The surface this nanobody covers is a shallow, mixed patch on a DUF5679 domain-containing protein from the unclassified Parcubacteria group: one face of a helix, the strands beside it, and a loop near the far end of the chain. It offers greasy side chains, exposed backbone and several acidic groups. Structures and outcomes alike are computed, not measured in a binding experiment.

Target sequence: MPEIEALCMTCKHDDEAQGKKNMTNVRIEESDGRYSARGDCPDCGSNMFKFMSEGDAKEFAEEAEIEIESGDDE

Starting nanobody sequence: QVQLVESGGGLVQAGGSLRLSCAASGFTFSTAIVAWYRQAPGKEREWVAAINPAGSYTRYADSVKGRFTISRDNAKNTVYLQMNSLKPEDTAVYYCNVLVFERGYAPQEYWGQGTQVTVSA

Predicted structure:
Amino acid sequence: MPEIEALCMTCKHDDEAQGKKNMTNVRIEESDGRYSARGDCPDCGSNMFKFMSEGDAKEFAEEAEIEIESGDDE
Amino acid sequence: QVQLVESGGGLVQAGGSLRLSCAASGFTFSTAIVAWYRQAPGKEREWVAAINPAGSYTRYADSVKGRFTISRDNAKNTVYLQMNSLKPEDTAVYYCNVLVFERGYAPQEYWGQGTQVTVSA
Repeated sequence: MPEIEALCMTCKHDDEAQGKKNMTNVRIEESDGRYSARGDCPDCGSNMFKFMSEGDAKEFAEEAEIEIESGDDE
Repeated sequence: QVQLVESGGGLVQAGGSLRLSCAASGFTFSTAIVAWYRQAPGKEREWVAAINPAGSYTRYADSVKGRFTISRDNAKNTVYLQMNSLKPEDTAVYYCNVLVFERGYAPQEYWGQGTQVTVSA
């Protein structure tokens, strides 16, 4: 299972990890040509976010077998 | 429009208690990460406490552990900081800070105007 590490802003003041967590429930989103990963902190459930290059986003989505979602969709 | 309004500050004697509130509007509060920060004169702003969106996970700076409690009421779009056993070194302007997550946008950070807490000996 591919992983995306990002900063959890709730946990960021922890002594050891300083908020760096591998997201759970990862979704890849595209809006106006910009790609991002969204997910949940495995420890506290807070939203997490990370910008991704198009290449990295498409590679992750293919490997994880998920669709890239539109951020523009209402 | 995003608004954060802190209240509940004031002058209190050492050993006393205050309860700060941060009322939020203009964004989806239930998914926002909320923290309290404080800044004493001549010092850098320092983190005090944080709470996850569900209100089930809380973290505190070592200097306030056991004395301060962060909580939130998502139905009222409000975060609280209960401050007990106050000390003169807790004197500062207290700010609420939110990180807002919305579909299609990078997370956005907002700050309240601050509320003064003064603890006299």

Numbering runs sequentially along each chain, so it is not an antibody scheme. In the starting model, CDR1 and CDR2 of the binder faced target residues M9 to D14 and the turn at C44 to S46. CDR3 lay along the strands, near E29, R38 and N47 to F51, and reached the loop at S70 to D73. Each candidate below was built on the running best, which at first was the starting design.

### Candidate 1: Y57D

Binder Y57, in CDR2, rested against target T10, C11 and C44. Honestly, the Y57D mutant looked like a wash in the predictions, and the running best stayed as it was. D57 kept only the contact with C44. The tyrosine's wider contact with the helix was probably worth little here.

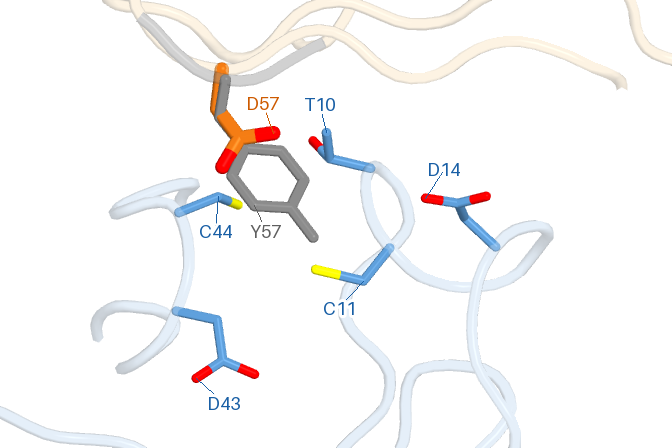
Close-up of Y57D, with the old side chain in gray, the new one in orange, and target residues T10, C11, D14, D43 and C44 in blue. Here and below, any dashes link polar atoms that lie close in one sampled model; some don't hold up in repeat predictions, and the text doesn't count them.

### Candidate 2: A54S + Y57R + R103S

A54 had no steady contact with the target, and Y57 sat as before. In CDR3, R103 hydrogen-bonded through its side chain to the backbone of S70 and D73 and lay against G71 and D73. Introduced into the running best, A54S + Y57R + R103S was predicted to produce a loss in binding, and it was not kept. The model gave no reliable placement to read contacts from. Serine is shorter than arginine and uncharged, so R103S may have contributed, but the three changes cannot be separated.

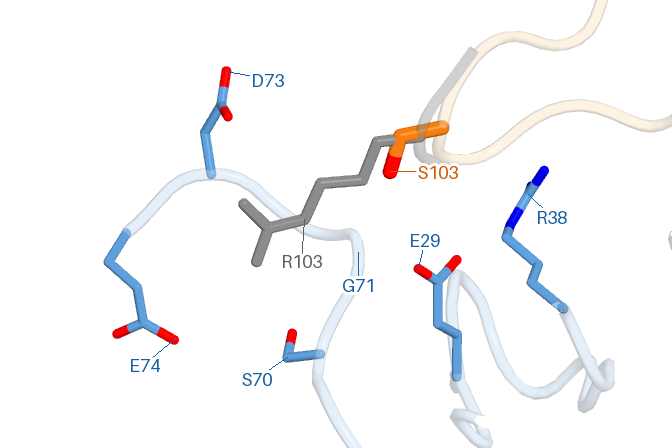
Close-up of R103S, with target residues E29, R38, S70, G71, D73 and E74.

### Candidate 3: Y57N

This substitution returned to Y57 and its contacts with T10, C11 and C44, now offering a small, uncharged amide. Quick pass on Y57N: predicted to be binding-neutral, so the running best stood. N57 touched only C44, as D57 had. Again, the lost helix contacts seem to have mattered little.

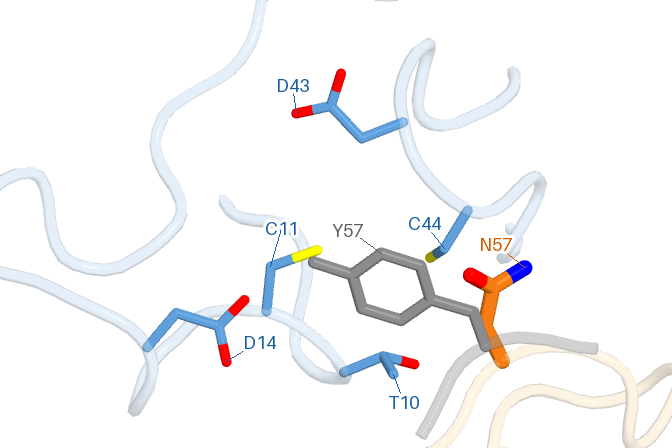
Close-up of Y57N, with target residues T10, C11, D14, D43 and C44.

### Candidate 4: Y57F + Y105F + P107G

Besides Y57, this candidate changed two CDR3 residues: Y105, whose backbone hydrogen-bonded to R38, and P107, which rested on F49. Once Y57F + Y105F + P107G was in the sequence, predicted affinity was far lower, and the candidate was dropped. No dependable pose emerged. Y57 had already tolerated larger chemical changes, so the suspicion falls on the other two. P107G, which strips away the side chain facing F49, is a plausible contributor but not a proven one.

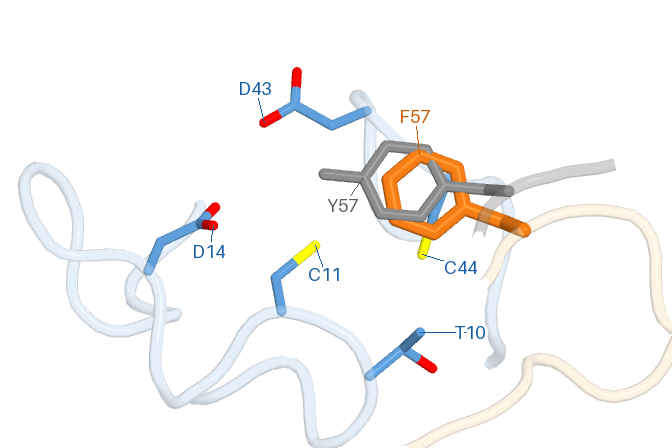
Close-up of Y57F, with target residues T10, C11, D14, D43 and C44.

### Candidate 5: G104Y

G104, in CDR3, made a backbone hydrogen bond to E29 and had no side chain to offer. Honestly, the G104Y mutant looked like a wash by prediction, and the running best was unchanged. Y104 kept the backbone bond and spread over E29, S31, E69, S70, G71 and E74. Meanwhile R103 gained a salt bridge with E69 but lost its bond to S70 and its contact with G71. The new contacts may simply have been offset by those losses.

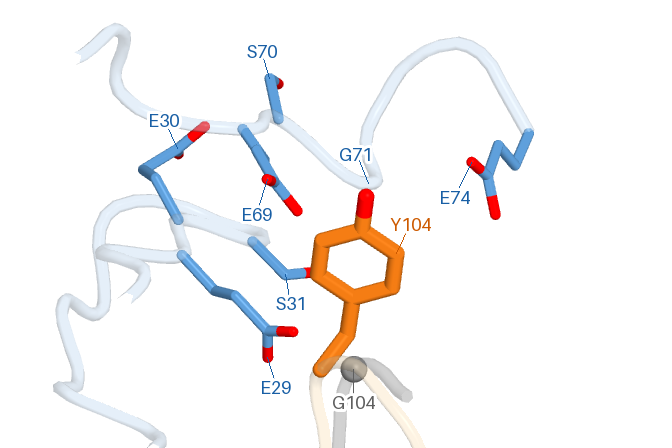
Close-up of G104Y, with target residues E29, E30, S31, E69, S70, G71 and E74.

### Candidate 6: R59K + R103K

R59, in CDR2, formed a salt bridge with D14, while R103 held the S70 to D73 loop. Introduced into the running best, R59K + R103K was predicted to produce no net change in binding, so nothing was carried forward. K59 made only marginal contact with D14. K103 still lay against G71 and bonded to the backbone of D73. Both substitutions preserved positive charge near an acidic surface, which may be why the pair was tolerated.

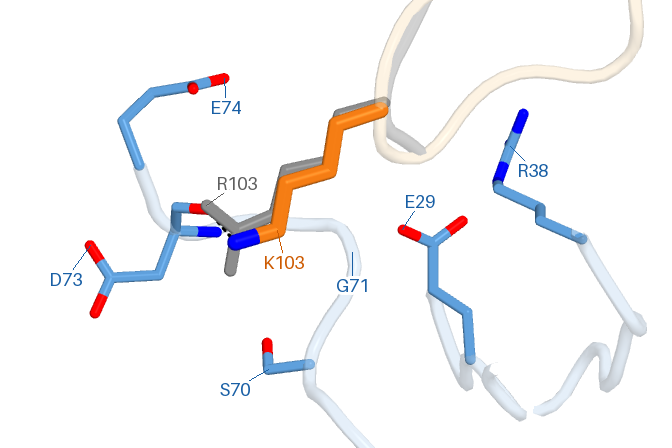
Close-up of R103K, with target residues E29, R38, S70, G71, D73 and E74.

### Candidate 7: F101I

F101, in CDR3, lay across target N47, M48 and F49. Quick pass on F101I: predicted to hurt binding badly, and the running best stayed put. The model no longer placed the binder with confidence. Since this was a single substitution, the loss belongs to it. Isoleucine is greasy too, but smaller and not aromatic, so it probably could not replace the phenylalanine's broad, flat contact.

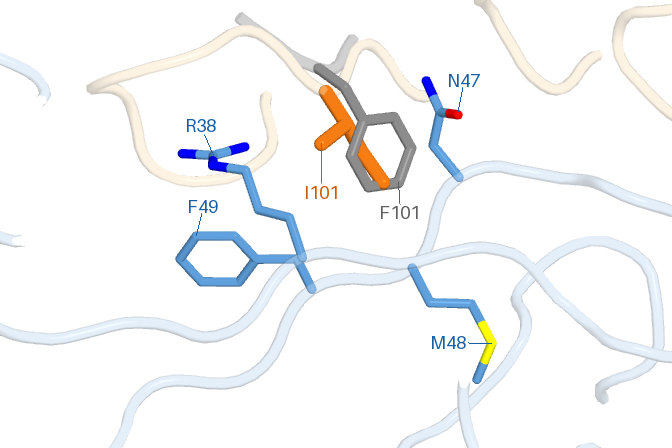
Close-up of F101I, with target residues R38, N47, M48 and F49.

### Candidate 8: R103H + G104E + A106V

Three CDR3 positions changed together: R103 at the S70 to D73 loop, G104 with its backbone bond to E29, and A106, tucked against F49 and F51. Once R103H + G104E + A106V was in the sequence, predicted affinity was far lower, and the candidate was set aside. Its pose was too uncertain to interpret. G104E puts a negative charge near the target's E29, a likely source of repulsion, though its share cannot be isolated.

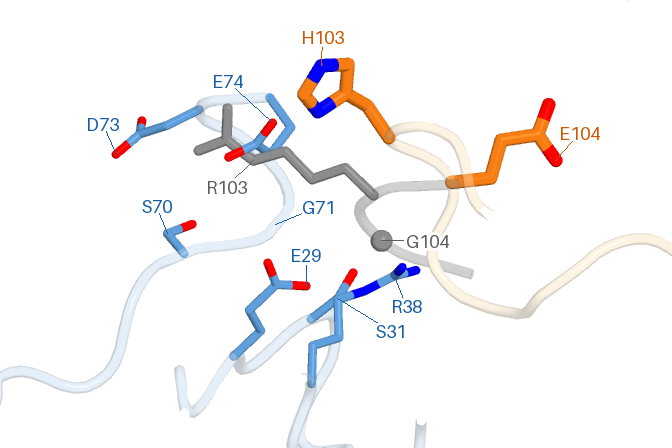
Close-up of R103H and G104E, with target residues E29, S31, R38, S70, G71, D73 and E74.

### Candidate 9: I33T + R59Y + P107L

I33, in CDR1, rested against M9, T10 and S46; R59 paired with D14; P107 met F49. Honestly, the I33T + R59Y + P107L mutant looked like a large step backward in the predictions, and the running best remained. No trustworthy interface was left to examine. I33T trades a greasy side chain for a smaller, polar one and R59Y gives up a positive charge; either could have hurt, and the data do not say which.

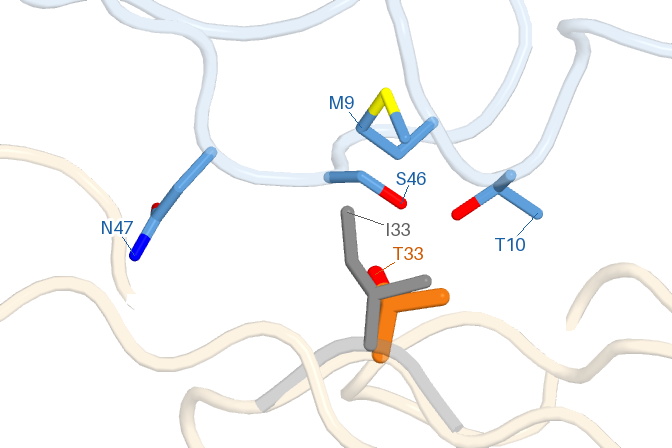
Close-up of I33T, laid onto the earlier design's pose, with target residues M9, T10, S46 and N47.

### Candidate 10: P53N

P53, in CDR2, touched S46 and had no side-chain group for hydrogen bonding. Introduced into the running best, P53N was predicted to produce a gain in binding, and it became the new running best. The side chain of N53 hydrogen-bonded to the backbone of N47, and T31 added a backbone bond to the same residue. N52 shifted its contact from C44 to S46. The likely benefit is a polar side chain that can meet exposed backbone.

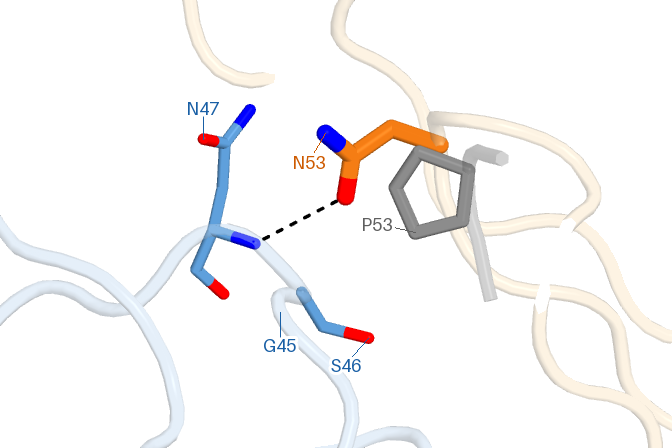
Close-up of P53N, with target residues G45, S46 and N47.

### Candidate 11: R103Y + G104Y

In the new running best, R103 bonded to the backbone of S70 and lay against G71 and E74; G104 kept its backbone bond to E29. Quick pass on R103Y + G104Y: predicted to hurt binding, so neither was kept. Y104 held the E29 bond and covered E29, S70 and G71, but Y103 only grazed R27, E29 and R38. G104Y alone had been neutral in the starting design, so losing the arginine's charge is the likelier cause.

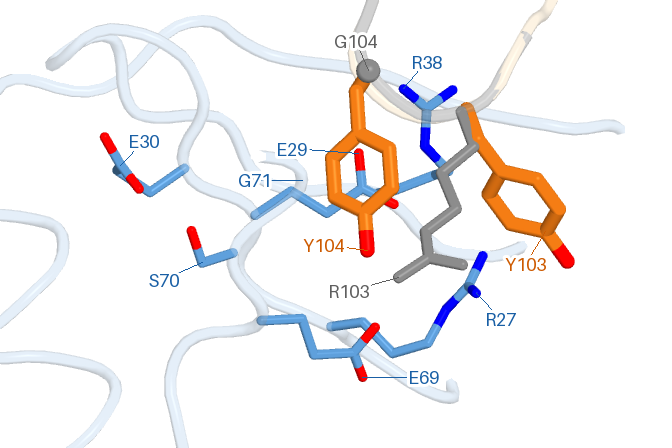
Close-up of G104Y and R103Y, with target residues R27, E29, E30, R38, E69, S70 and G71.

### Candidate 12: I33P + N53P + R103S

I33 now lay against S46, N53 bonded to the backbone of N47, and R103 held S70, G71 and E74. Once I33P + N53P + R103S was in the sequence, predicted affinity was far lower, and the running best was retained. The contacts could not be read reliably. N53P merely restored the original proline, so I33P, R103S or both probably account for much of the drop.

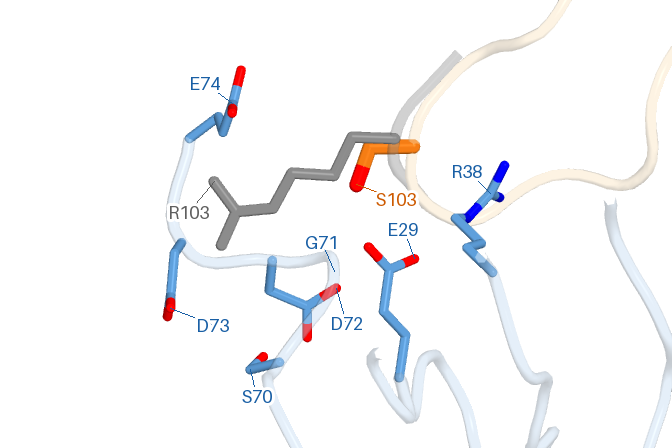
Close-up of R103S, with target residues E29, R38, S70, G71, D72, D73 and E74.

### Candidate 13: N52K

N52, in CDR2, hydrogen-bonded through its side chain to the backbone of C44 and touched S46. Honestly, the N52K mutant looked like a large step backward by prediction, and it was not adopted. The modelled pose lost its certainty. Lysine is longer and charged, and it probably could not stand in for the compact amide.

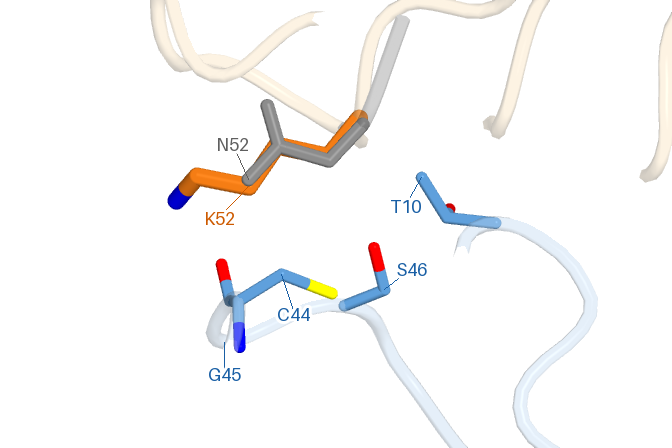
Close-up of N52K, with target residues T10, C44, G45 and S46.

### Candidate 14: Y57N

The substitution from candidate 3 was tried again, now beside N53. Here Y57 touched T10 and C44 and hydrogen-bonded to D14. Introduced into the running best, Y57N was this time predicted to produce a gain in binding, and it was carried forward. N57 bonded through its side chain to the backbone of C44, a bond absent in the first attempt, and R59 now reached T10. That extra bond may explain why the same substitution fared differently.

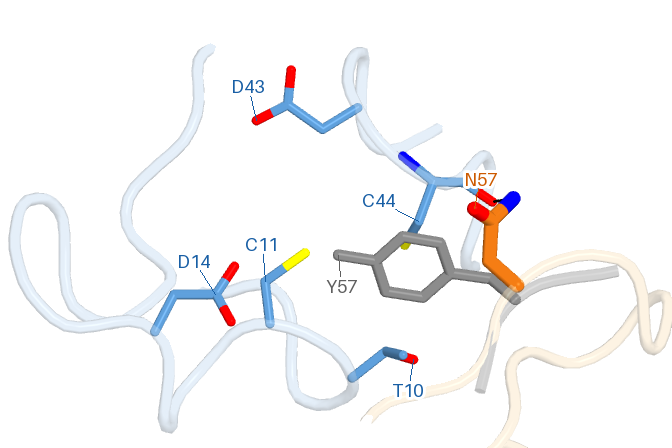
Close-up of Y57N, with target residues T10, C11, D14, D43 and C44.

### Candidate 15: E102S

E102, in CDR3, contacted R38 through a backbone hydrogen bond. Quick pass on E102S: predicted to be binding-neutral, and the running best stood. S102 made the same backbone bond, which does not depend on the side chain, so the result is easy to accept.

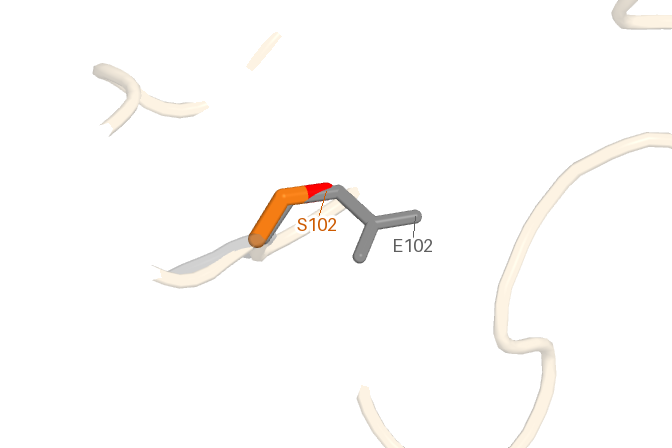
Close-up of E102S, where no target residue is close enough to be drawn.

### Candidate 16: L99Y + P107M

These CDR3 residues both met greasy target side chains: L99 touched M9, and P107 touched F49. Once L99Y + P107M was in the sequence, predicted affinity was higher, and the pair joined the running best. Y99 kept M9 and added a hydrogen bond to K12, while M107 spanned M9 and F49. More greasy contact plus one polar bond is a reasonable explanation, but the credit cannot be divided.

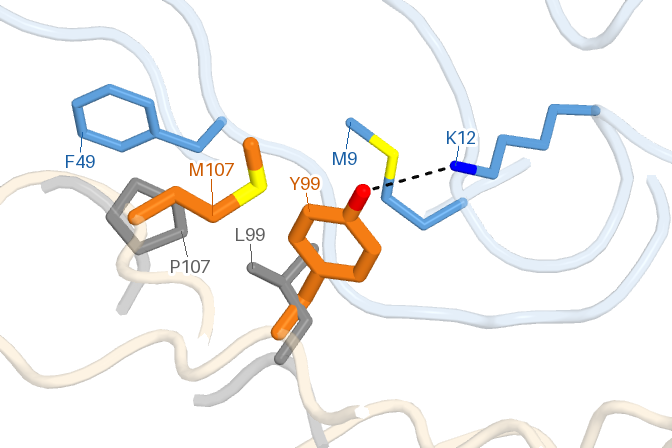
Close-up of L99Y and P107M, with target residues M9, K12 and F49.

### Candidate 17: T31N + I51A + Y105W

T31 and Y105 made backbone hydrogen bonds to N47 and R38 respectively, and I51 had no steady contact with the target. Honestly, the T31N + I51A + Y105W mutant looked like an improvement in the predictions, and it became the running best. Both backbone bonds survived, and A51 came only marginally near T10. N53 lost its packing against N47, and R103 lost a salt bridge with E29. The contacts do not explain the gain.

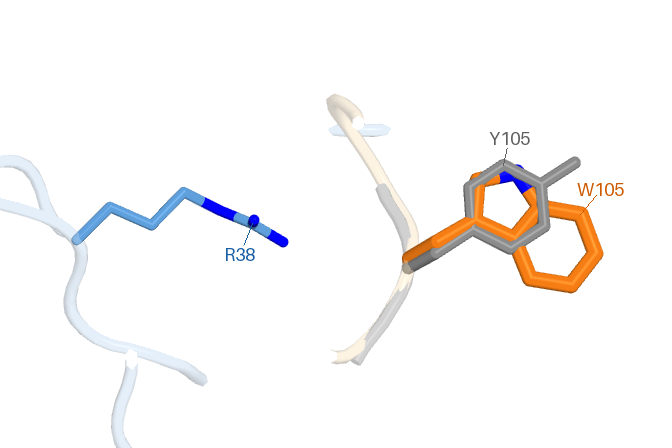
Close-up of Y105W, with target residue R38.

### Candidate 18: N57R

N57 was bonded to the backbone of C44 and resting against that residue. Introduced into the running best, N57R was predicted to produce a large loss in binding, and it was rejected. No firm pose remained. Arginine is long and positively charged, and that combination probably does not suit a spot where short asparagine fits well.

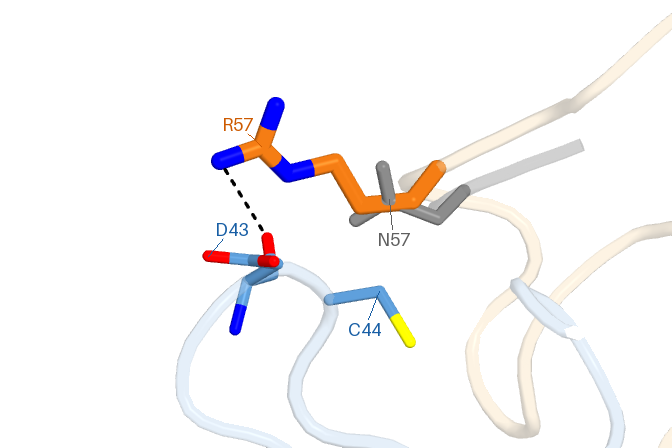
Close-up of N57R, with target residues D43 and C44.

### What this target wants from a binder

The overall best was therefore candidate 17, which carried T31N, I51A, P53N, Y57N, L99Y, Y105W and P107M, and was predicted to be far better than the start.

Final nanobody sequence: QVQLVESGGGLVQAGGSLRLSCAASGFTFSNAIVAWYRQAPGKEREWVAAANNAGSNTRYADSVKGRFTISRDNAKNTVYLQMNSLKPEDTAVYYCNVYVFERGWAMQEYWGQGTQVTVSA

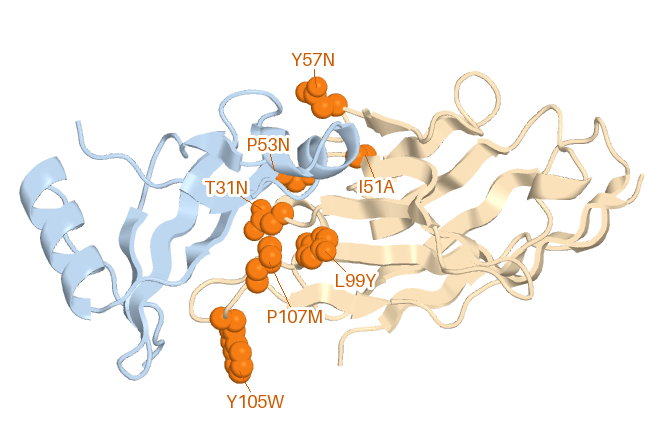
The whole final complex, with the target in pale blue, the binder in pale orange, and side chains that differ from the start as orange spheres.

The predictions favor a short amide at three CDR2 positions, 52, 53 and 57, where side chains can bond to the backbone of C44 and N47. Lysine at 52 and arginine at 57 are best avoided. Position 57 tolerated aspartate in the starting design, and asparagine helped only once N53 was present.

Against M9 and N47 to F49, the predictions favor greasy and aromatic side chains. F101 is the clearest case, since isoleucine failed there alone. Tyrosine at 99 and methionine at 107 helped as a pair. I33 is worth keeping, although its replacements were only ever tested in company.

Near D14 and the acidic S70 to E74 stretch, positive charge at 59 and 103 looks useful. Lysine was tolerated at both together, while every candidate that removed the charge at 103 did worse, always alongside other changes. At 104, tyrosine was neutral alone; glutamate, beside E29, is a doubtful choice. Where the binder's backbone makes the bond, as at 102, the side chain appears freer to vary.